The target is an ArsR family transcriptional regulator from Flavobacterium.

Target sequence: MGITKTFGFSFKINEMSDILKALGNPARLKIIQFLMDSPSSACGDIIEVLPLAQSTVSKHLSELKRVKLIKGKNKGNNIYYSLNIKTWEKVKDFVLSEINLPKED

Starting minibinder sequence: SGMEALFAAMARLFVIRDMIGAETPQAKEISRLVTEIFKREYESGRVDARRLENIMTEAERLVREGRADDAIRYLREVLAQ

A model of the two together, with the target as the first chain:
């Protein structure tokens, strides 16, 4: 249990900041883009699109999972990753509200 | 898509804010400028993902170098176009 950096901010704003900071890494952005086009991909498939060591890719996947941007599902000896739609809807709503854009359907 | 580009750019802004402290005057000004750039891109009817990526990459580079005031100047220049 640690003291959070929430002084003067709502819990919801601090949660969104954590999500957006995790997303704001080039490798993690590329992983998200890949999963938008290829729903439910194994770690091996994701490694093929990144010029990084497997252990580094695994750390990125763990970070994205920690903030619930992606979900992992165990199947045999592999974990299959997909986007977490609920979290992405929260990100979309926040971005549209923050930059004062009309909400898309 | 255009919305995906805006999501990525917003995520980069929050990384910048974290680097310099979200409550600092520089982070507030960078946030204001970046938000206005995003709004202008939306209002143009066409979001240029490459342009947004380049803008955020340059601003982030300057902030990483400890040059937050230069990042502000750069973003103001982008808005003047």
């Amino acid at each position: 249990m640690g003291i959070t950096k929430t002084f003067g901010f709502s819990f919801k704003i601090n949660e969104m900041s954590d999500i957006l900071k995790a997303l704001g890494n080039p490798a993690r952005l590329k992983i998200i883009q890949f999963l938008m086009d290829s729903p439910s991909s194994a770690c091996g498939d994701i490694i093929e699109v990144l010029p990084l060591a497997q252990s580094t890719v695994s750390k990125h996947l763990s970070e994205l999972k920690r903030v619930k941007l992606i979900k992992g599902k165990n199947k045999g000896n592999n974990i299959y990753y997909s986007l977490n739609i609920k979290t992405w809807e929260k990100v979309k709503d926040f971005v549209l509200s923050e930059i004062n854009l009309p909400k898309e359907d | 898509s255009g919305m995906e580009a805006l999501f990525a750019a917003m995520a980069r802004l929050f990384v910048i804010r974290d680097m310099i402290g979200a409550e600092t005057p520089q982070a507030k000004e960078i946030s204001r400028l970046v938000t206005e750039i995003f709004k202008r891109e939306y209002e143009s009817g066409r979001v240029d993902a490459r342009r947004l990526e380049n803008i955020m990459t340059e601003a982030e580079r300057l902030v990483r170098e400890g040059r937050a005031d230069d990042a502000i100047r750069y973003l103001r220049e982008v808005l003047a176009q």

All structures and binding outcomes described here are computed predictions, and none comes from an experiment.

The first template, meaning the best design so far, is the starting sequence. A11T changes an alanine in binder helix 1 that rests against target Leu20 and Leu23. For A11T, predicted binding to the target is lower, and the template is unchanged. The variant cannot be placed reliably on the target. A plausible reading is that the two leucines leave room for a methyl group but not for the branched, partly polar side chain of threonine.

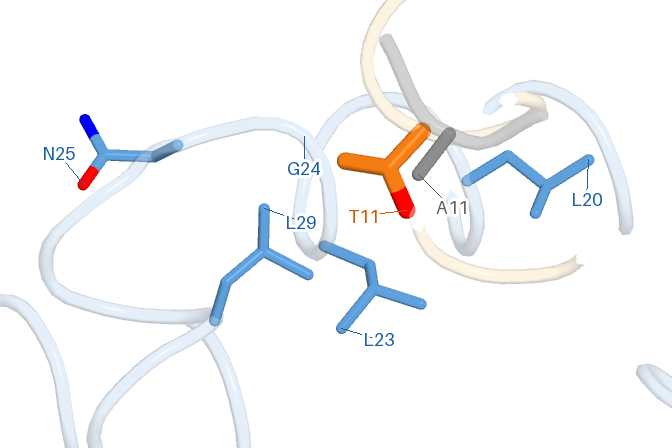
A11T, laid onto the template's pose, with the old side chain gray, the new one orange, and target Leu20, Leu23, Gly24, Asn25 and Leu29 blue. Here and below, any dashes link polar atoms that lie close in one sampled model; the discussion ignores those that don't recur across predictions.

V15L lengthens binder Val15, which lies one helical turn further along and contacts target Lys21 and Gly24. This binder is predicted to bind more weakly than the template, so valine stays. No dependable bound arrangement emerges. Because glycine has no side chain, the helices can approach closely here, and the longer leucine may hold them apart.

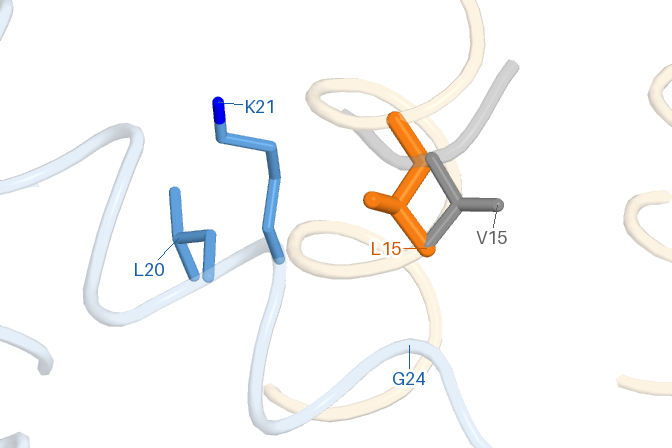
V15L with target Leu20, Lys21 and Gly24.

E4F replaces a glutamate near the start of helix 1 that touches target Met36. The E4F variant, set against the template, is a far stronger binder in the model and becomes the new template. Phe4 keeps Met36 and adds target Ile32 and Gln33, suggesting that this largely nonpolar patch suits an aromatic ring much better than a carboxylate. Elsewhere, binder Phe7, Met10 and Lys39 gain target Val91, Phe94 and Ile99, respectively, while binder Thr35 and Tyr42 lose target Ile99 and Leu101.

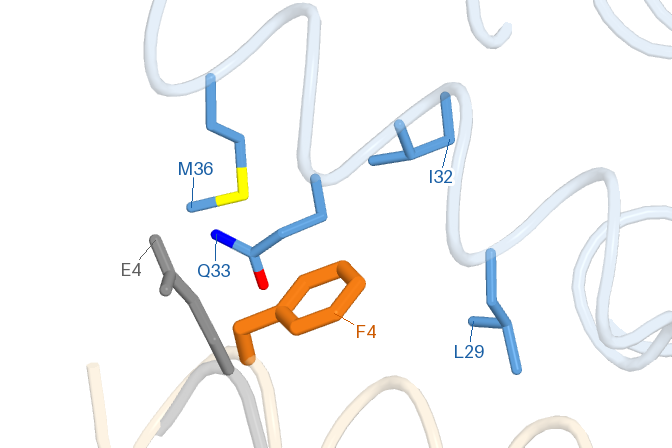
E4F with target Leu29, Ile32, Gln33 and Met36.

R12V shortens and neutralizes Arg12 of helix 1, which only grazes target Gly24. For R12V, computed binding is lower, and arginine is retained. Val12 is equally marginal at Gly24, and binder Thr35 and Tyr42 recover their contacts with target Ile99 and Leu101. The contacts do not explain the decline.

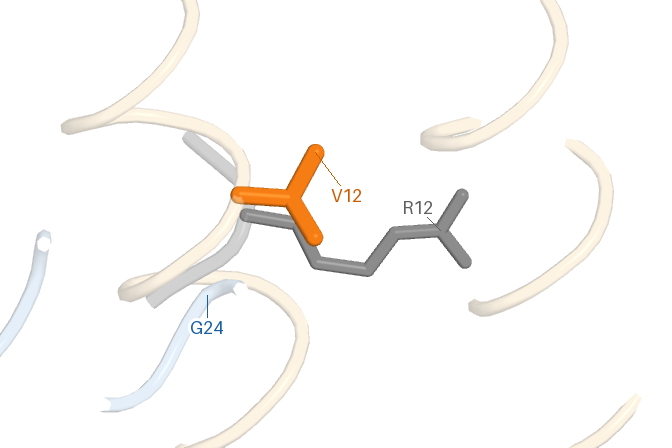
R12V beside target Gly24.

Y42M alters a tyrosine in binder helix 2 that lies against target Leu96 and Ile99. On evaluation, this binder is expected to bind more weakly than the template and is set aside. Met42 holds Ile99 but not Leu96. The flexibility of methionine may carry a cost, although the contacts alone do not establish a cause.

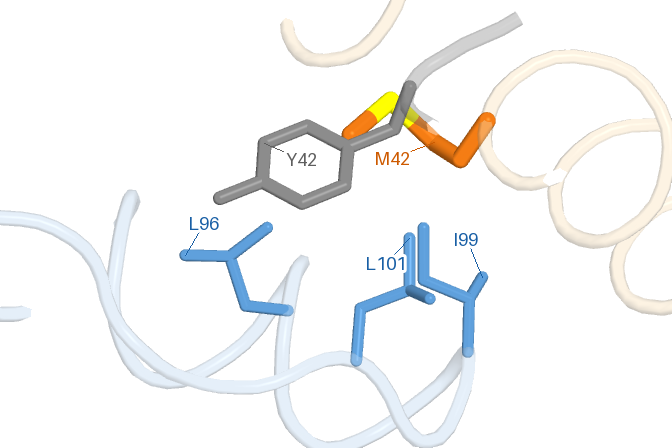
Y42M with target Leu96, Ile99 and Leu101.

M10Y puts an aromatic ring in place of Met10, a helix 1 residue that meets target Phe94, Val95 and Glu98. Set against the template, the M10Y variant is a far weaker predicted binder, and methionine is kept. Tyr10 trades Phe94 for target Ile99. Among other rearrangements, binder Phe7 loses target Trp88 and Val91, and binder Met3 loses target Leu96. The rigid ring probably cannot follow a surface to which methionine adapts, and so disturbs the packing of its neighbors.

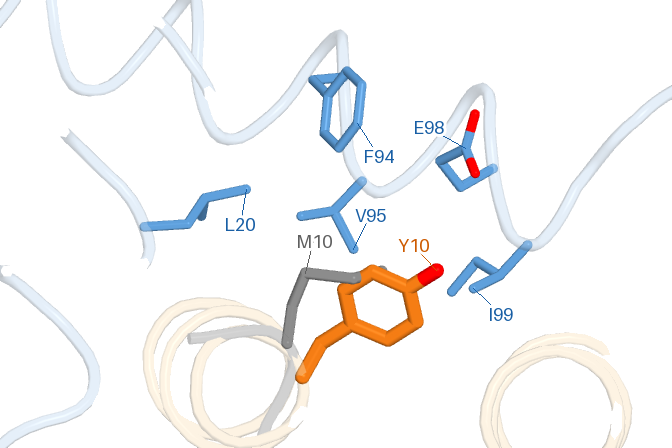
M10Y with target Leu20, Phe94, Val95, Glu98 and Ile99.

K39L removes the positive charge of Lys39 in helix 2, which leans on target Ile99. For K39L, modelled binding is lower, so the template stands. Leu39 contacts target Leu101 instead, and the binder shifts on the target. Binder Phe4 and Arg12 gain contacts, but Met3, Phe7 and Met10 part from target Leu96, Val91 and Phe94, respectively. The added hydrophobicity apparently does not make up for the lost charge or the altered seating of helix 1.

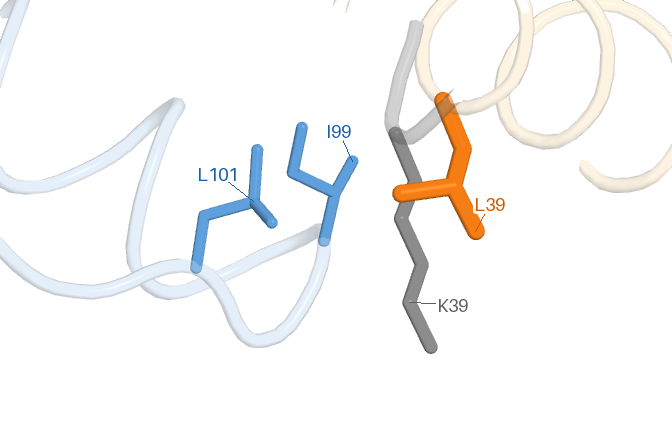
K39L with target Ile99 and Leu101.

K39E reverses the charge of the same binder lysine next to target Ile99. This binder is predicted to bind much more weakly than the template, and Lys39 again remains. Glu39 still touches Ile99, but binder Phe7, Met10 and Tyr42 lose target Val91, Phe94 and Leu96, respectively. Since reversing the charge costs more than removing it, an electrostatic cause is plausible, perhaps repulsion from acidic target residues such as Glu98, Glu104 and Asp105.

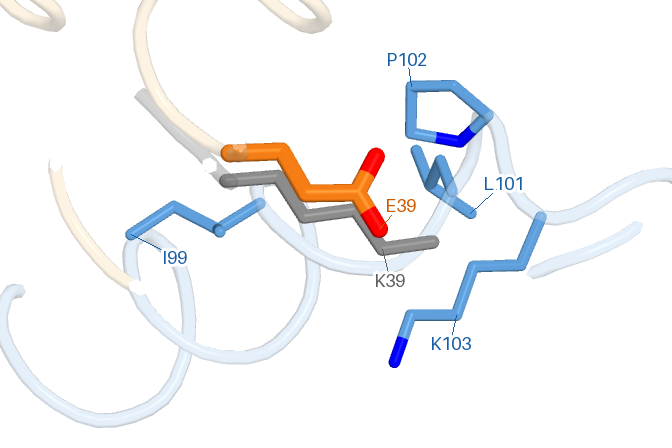
K39E with target Ile99, Leu101, Pro102 and Lys103.

V15H introduces an imidazole ring where binder Val15 meets target Lys21 and Gly24. The V15H variant is computed to be a far weaker binder than the template and is not carried forward. His15 loses Lys21 and only brushes Gly24. Together with the leucine result, this suggests a site that suits a compact nonpolar side chain and has little room for anything larger.

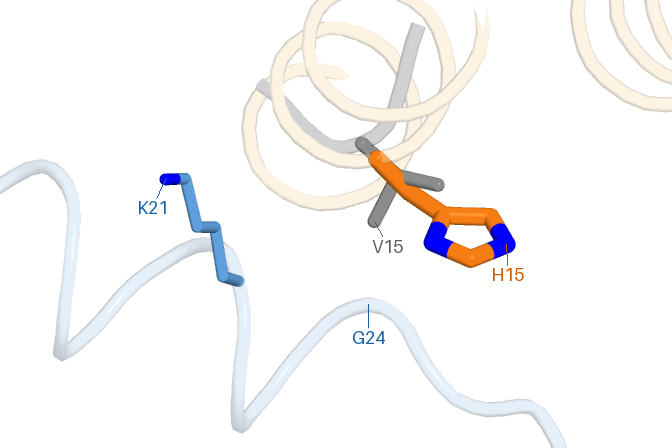
V15H with target Lys21 and Gly24.

F4T substitutes a small polar residue for binder Phe4, which covers target Ile32, Gln33 and Met36. For F4T, predicted binding is much lower, and phenylalanine stays. The model gives no trustworthy placement from which to read new contacts. Threonine, like the original glutamate, presumably lacks the broad nonpolar surface needed to cover this patch.

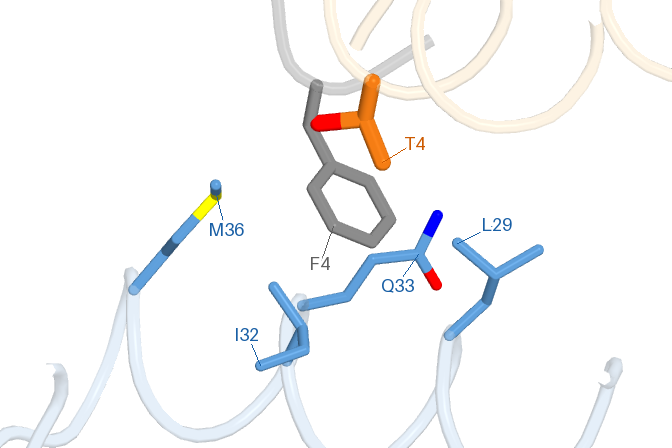
F4T with target Leu29, Ile32, Gln33 and Met36.

F7V reduces the size of binder Phe7, which sits in helix 1 against target Trp88, Val91, Lys92 and Val95. On evaluation, this binder is predicted to bind more strongly than the template and replaces it, so the template now carries E4F/F7V. Val7 keeps the same partners, while binder Met3 gains target Lys92 and Val95, and binder Phe4 gains target Trp88. The smaller side chain may let the start of helix 1 settle closer to the target.

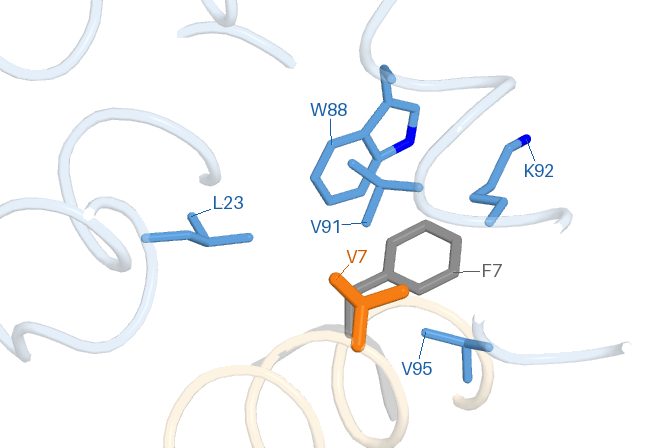
F7V with target Leu23, Trp88, Val91, Lys92 and Val95.

F38Y adds a hydroxyl group to Phe38 of helix 2, whose ring contacts target Ile99. Set against the template, the F38Y variant is a weaker binder in the model and is dropped. Tyr38 scarcely reaches Ile99, and binder Met3 loses target Val95, although binder Arg12 gains target Gly24. The hydroxyl may be hard to accommodate in a nonpolar setting, displacing the ring.

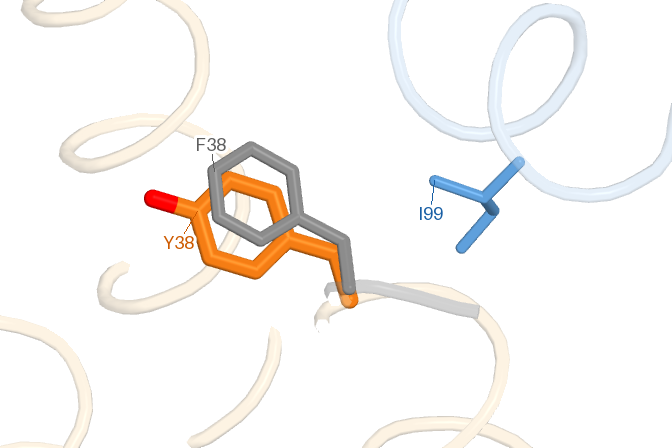
F38Y beside target Ile99.

V7H places histidine where binder Val7 contacts target Trp88, Val91, Lys92 and Val95. For V7H, predicted binding is about steady, and the template keeps valine. His7 retains all of these partners except Val91. Binder Met3 loses target Lys92, Val95 and Leu96, while binder Arg12 gains target Gly24. Position 7 thus seems to accept quite different side chains smaller than phenylalanine, and the added Met3 contacts are unlikely to be the whole reason for the advantage of valine over that ring.

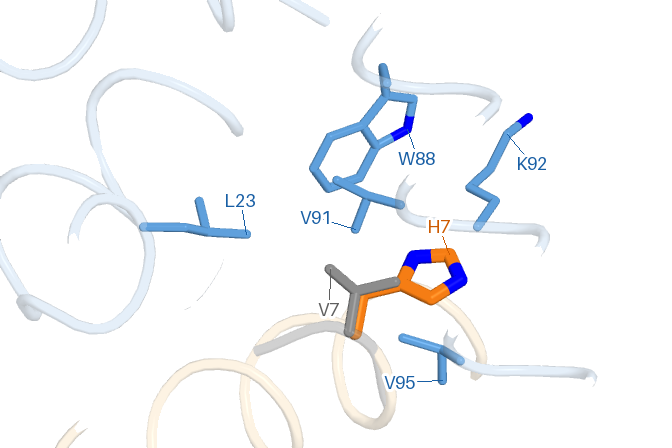
V7H with target Leu23, Trp88, Val91, Lys92 and Val95.

R17M changes Arg17 in helix 1, which has no consistent contact with the target. This binder is expected to bind about as strongly as the template, which is left as it is. Met17 reaches Phe7 and Phe11 near the target's N terminus, and binder Arg12 gains target Gly24, while binder Met10 loses target Glu98. The new nonpolar contacts may be too peripheral to give a net benefit.

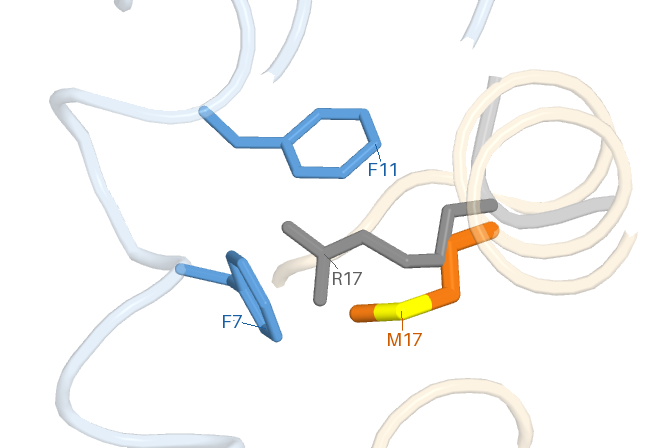
R17M with Phe7 and Phe11 of the target.

Y42T removes the ring with which binder Tyr42 meets target Leu96 and Ile99. The Y42T variant, set against the template, is a roughly equivalent predicted binder and is not adopted. Thr42 touches target Leu101 instead, while binder Leu6 picks up target Ile99 and binder Arg12 picks up target Gly24, which may compensate. Neither the ring nor its Leu96 contact appears essential. The difference from methionine, which was tried on an earlier template, remains unexplained.

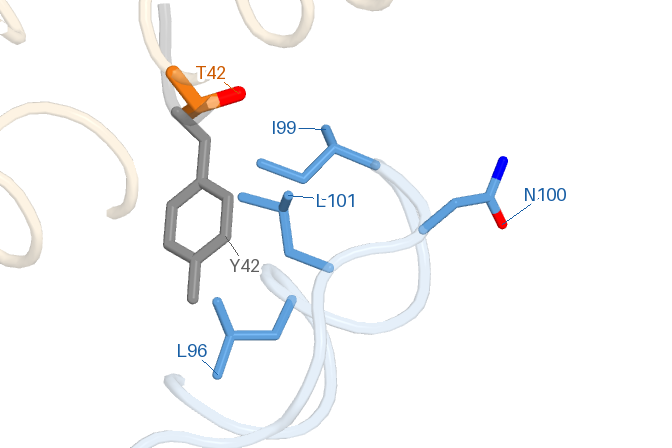
Y42T with target Leu96, Ile99, Asn100 and Leu101.

E36Y replaces Glu36, a helix 2 residue without a stable partner on the target. For E36Y, computed binding is essentially unchanged, and glutamate is retained. Tyr36 lies against target Lys103 and forms a hydrogen bond with it. That lysine is close to the target's C terminus and probably exposed, so the new bond may do little more than replace one with water.

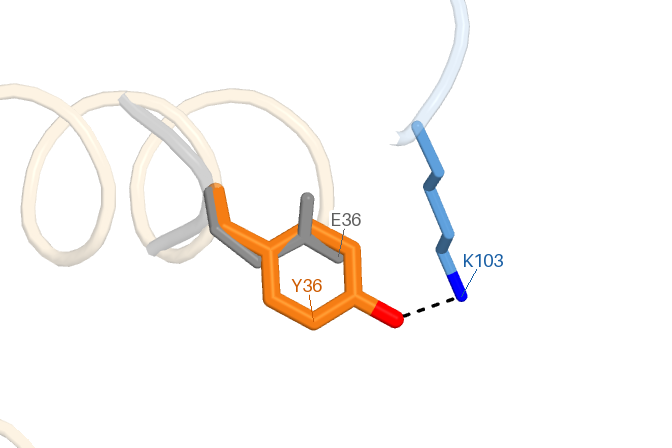
E36Y beside target Lys103.

R17I puts a branched nonpolar side chain in place of binder Arg17, which makes no lasting target contact. In the model, this binder binds about as strongly as the template, so arginine stays. Ile17 touches the target's Phe7. As with methionine, reaching this N-terminal segment of the target seems to add little.

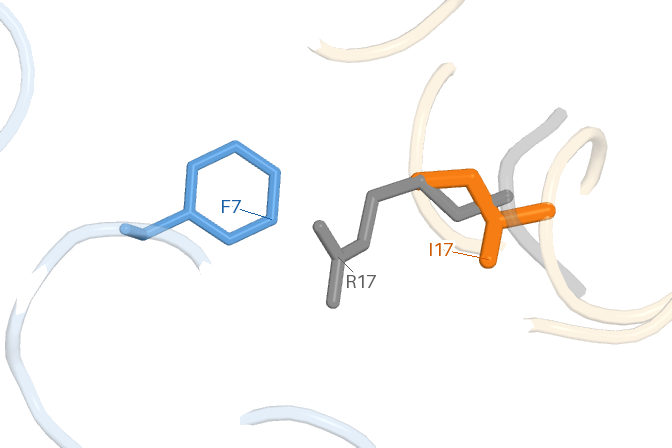
R17I beside Phe7 of the target.

F4L exchanges an aromatic side chain for an aliphatic one at binder Phe4, which now spans target Leu29, Ile32, Gln33, Met36 and Trp88. Compared with the template, the F4L variant is a weaker predicted binder and is not kept. Leu4 holds Gln33, Met36 and Trp88 but misses Leu29 and Ile32. Among changes along the helix, binder Met3, Val7 and Val15 lose target Val95, Lys92 and Lys21, respectively. Hydrophobicity alone appears insufficient here, and the reach of the ring probably matters too.

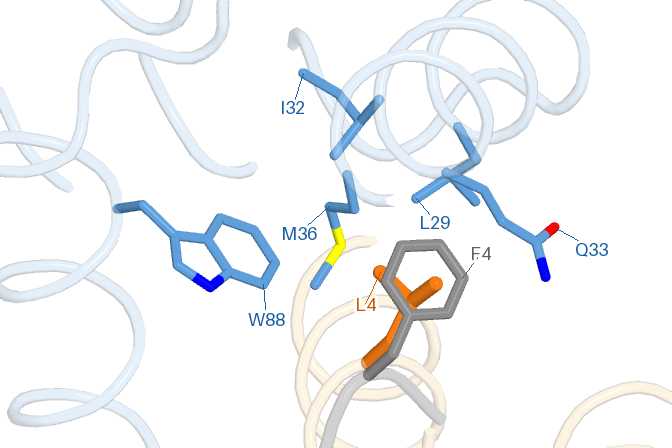
F4L with target Leu29, Ile32, Gln33, Met36 and Trp88.

K39R swaps one basic residue for another at binder Lys39, which rests on target Ile99. For K39R, predicted binding is about level, and the template keeps lysine. Arg39 preserves the Ile99 contact. Alongside the leucine and glutamate results, this supports a preference for positive charge, although neither basic residue shows a salt bridge to the target.

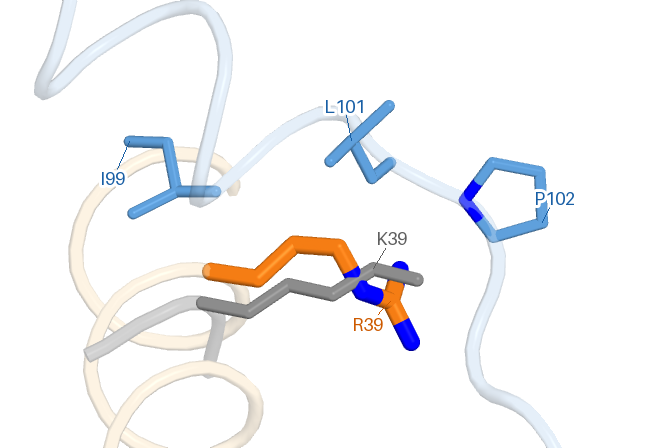
K39R with target Ile99, Leu101 and Pro102.

The best design overall is E4F/F7V. It is predicted to bind far more strongly than the starting design, and its interface is modelled with confidence.

Final sequence: SGMFALVAAMARLFVIRDMIGAETPQAKEISRLVTEIFKREYESGRVDARRLENIMTEAERLVREGRADDAIRYLREVLAQ

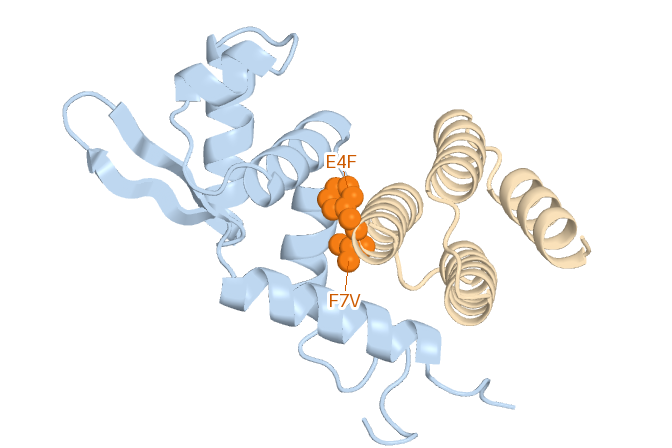
The final complex, with the target pale blue, the binder pale orange, and the side chains changed by E4F/F7V shown as orange spheres.

The predictions favor a binder that presents a mostly nonpolar face of helix 1, with each side chain sized to its site. Position 4 does best with a large aromatic residue, phenylalanine, bridging target Leu29, Ile32, Gln33, Met36 and Trp88. Leucine is less suitable there, and threonine and glutamate much less so. Position 7, facing target Trp88, Val91, Lys92 and Val95, favors something smaller than phenylalanine, with valine and histidine about equal. Position 10 favors flexible methionine over tyrosine near target Val95 and Glu98. Small side chains are preferred at binder Ala11, against target Leu20 and Leu23, and at binder Val15, against target Lys21 and Gly24. Binder Met3, Ala8 and Phe14, and a salt bridge from binder Asp18 to target Lys21, complete this face, although no mutation tests them.

Helix 2 gathers around target Ile99, where the predictions favor phenylalanine over tyrosine at position 38 and a positive charge at position 39. Position 42 accepts tyrosine or threonine, whereas methionine fares worse. The changes to avoid are added bulk at binder positions 10, 11 and 15, loss of the ring at position 4, an acidic residue at position 39, and valine in place of Arg12. Extra contacts from binder positions 17 and 36 to the ends of the target chain bring no clear predicted gain.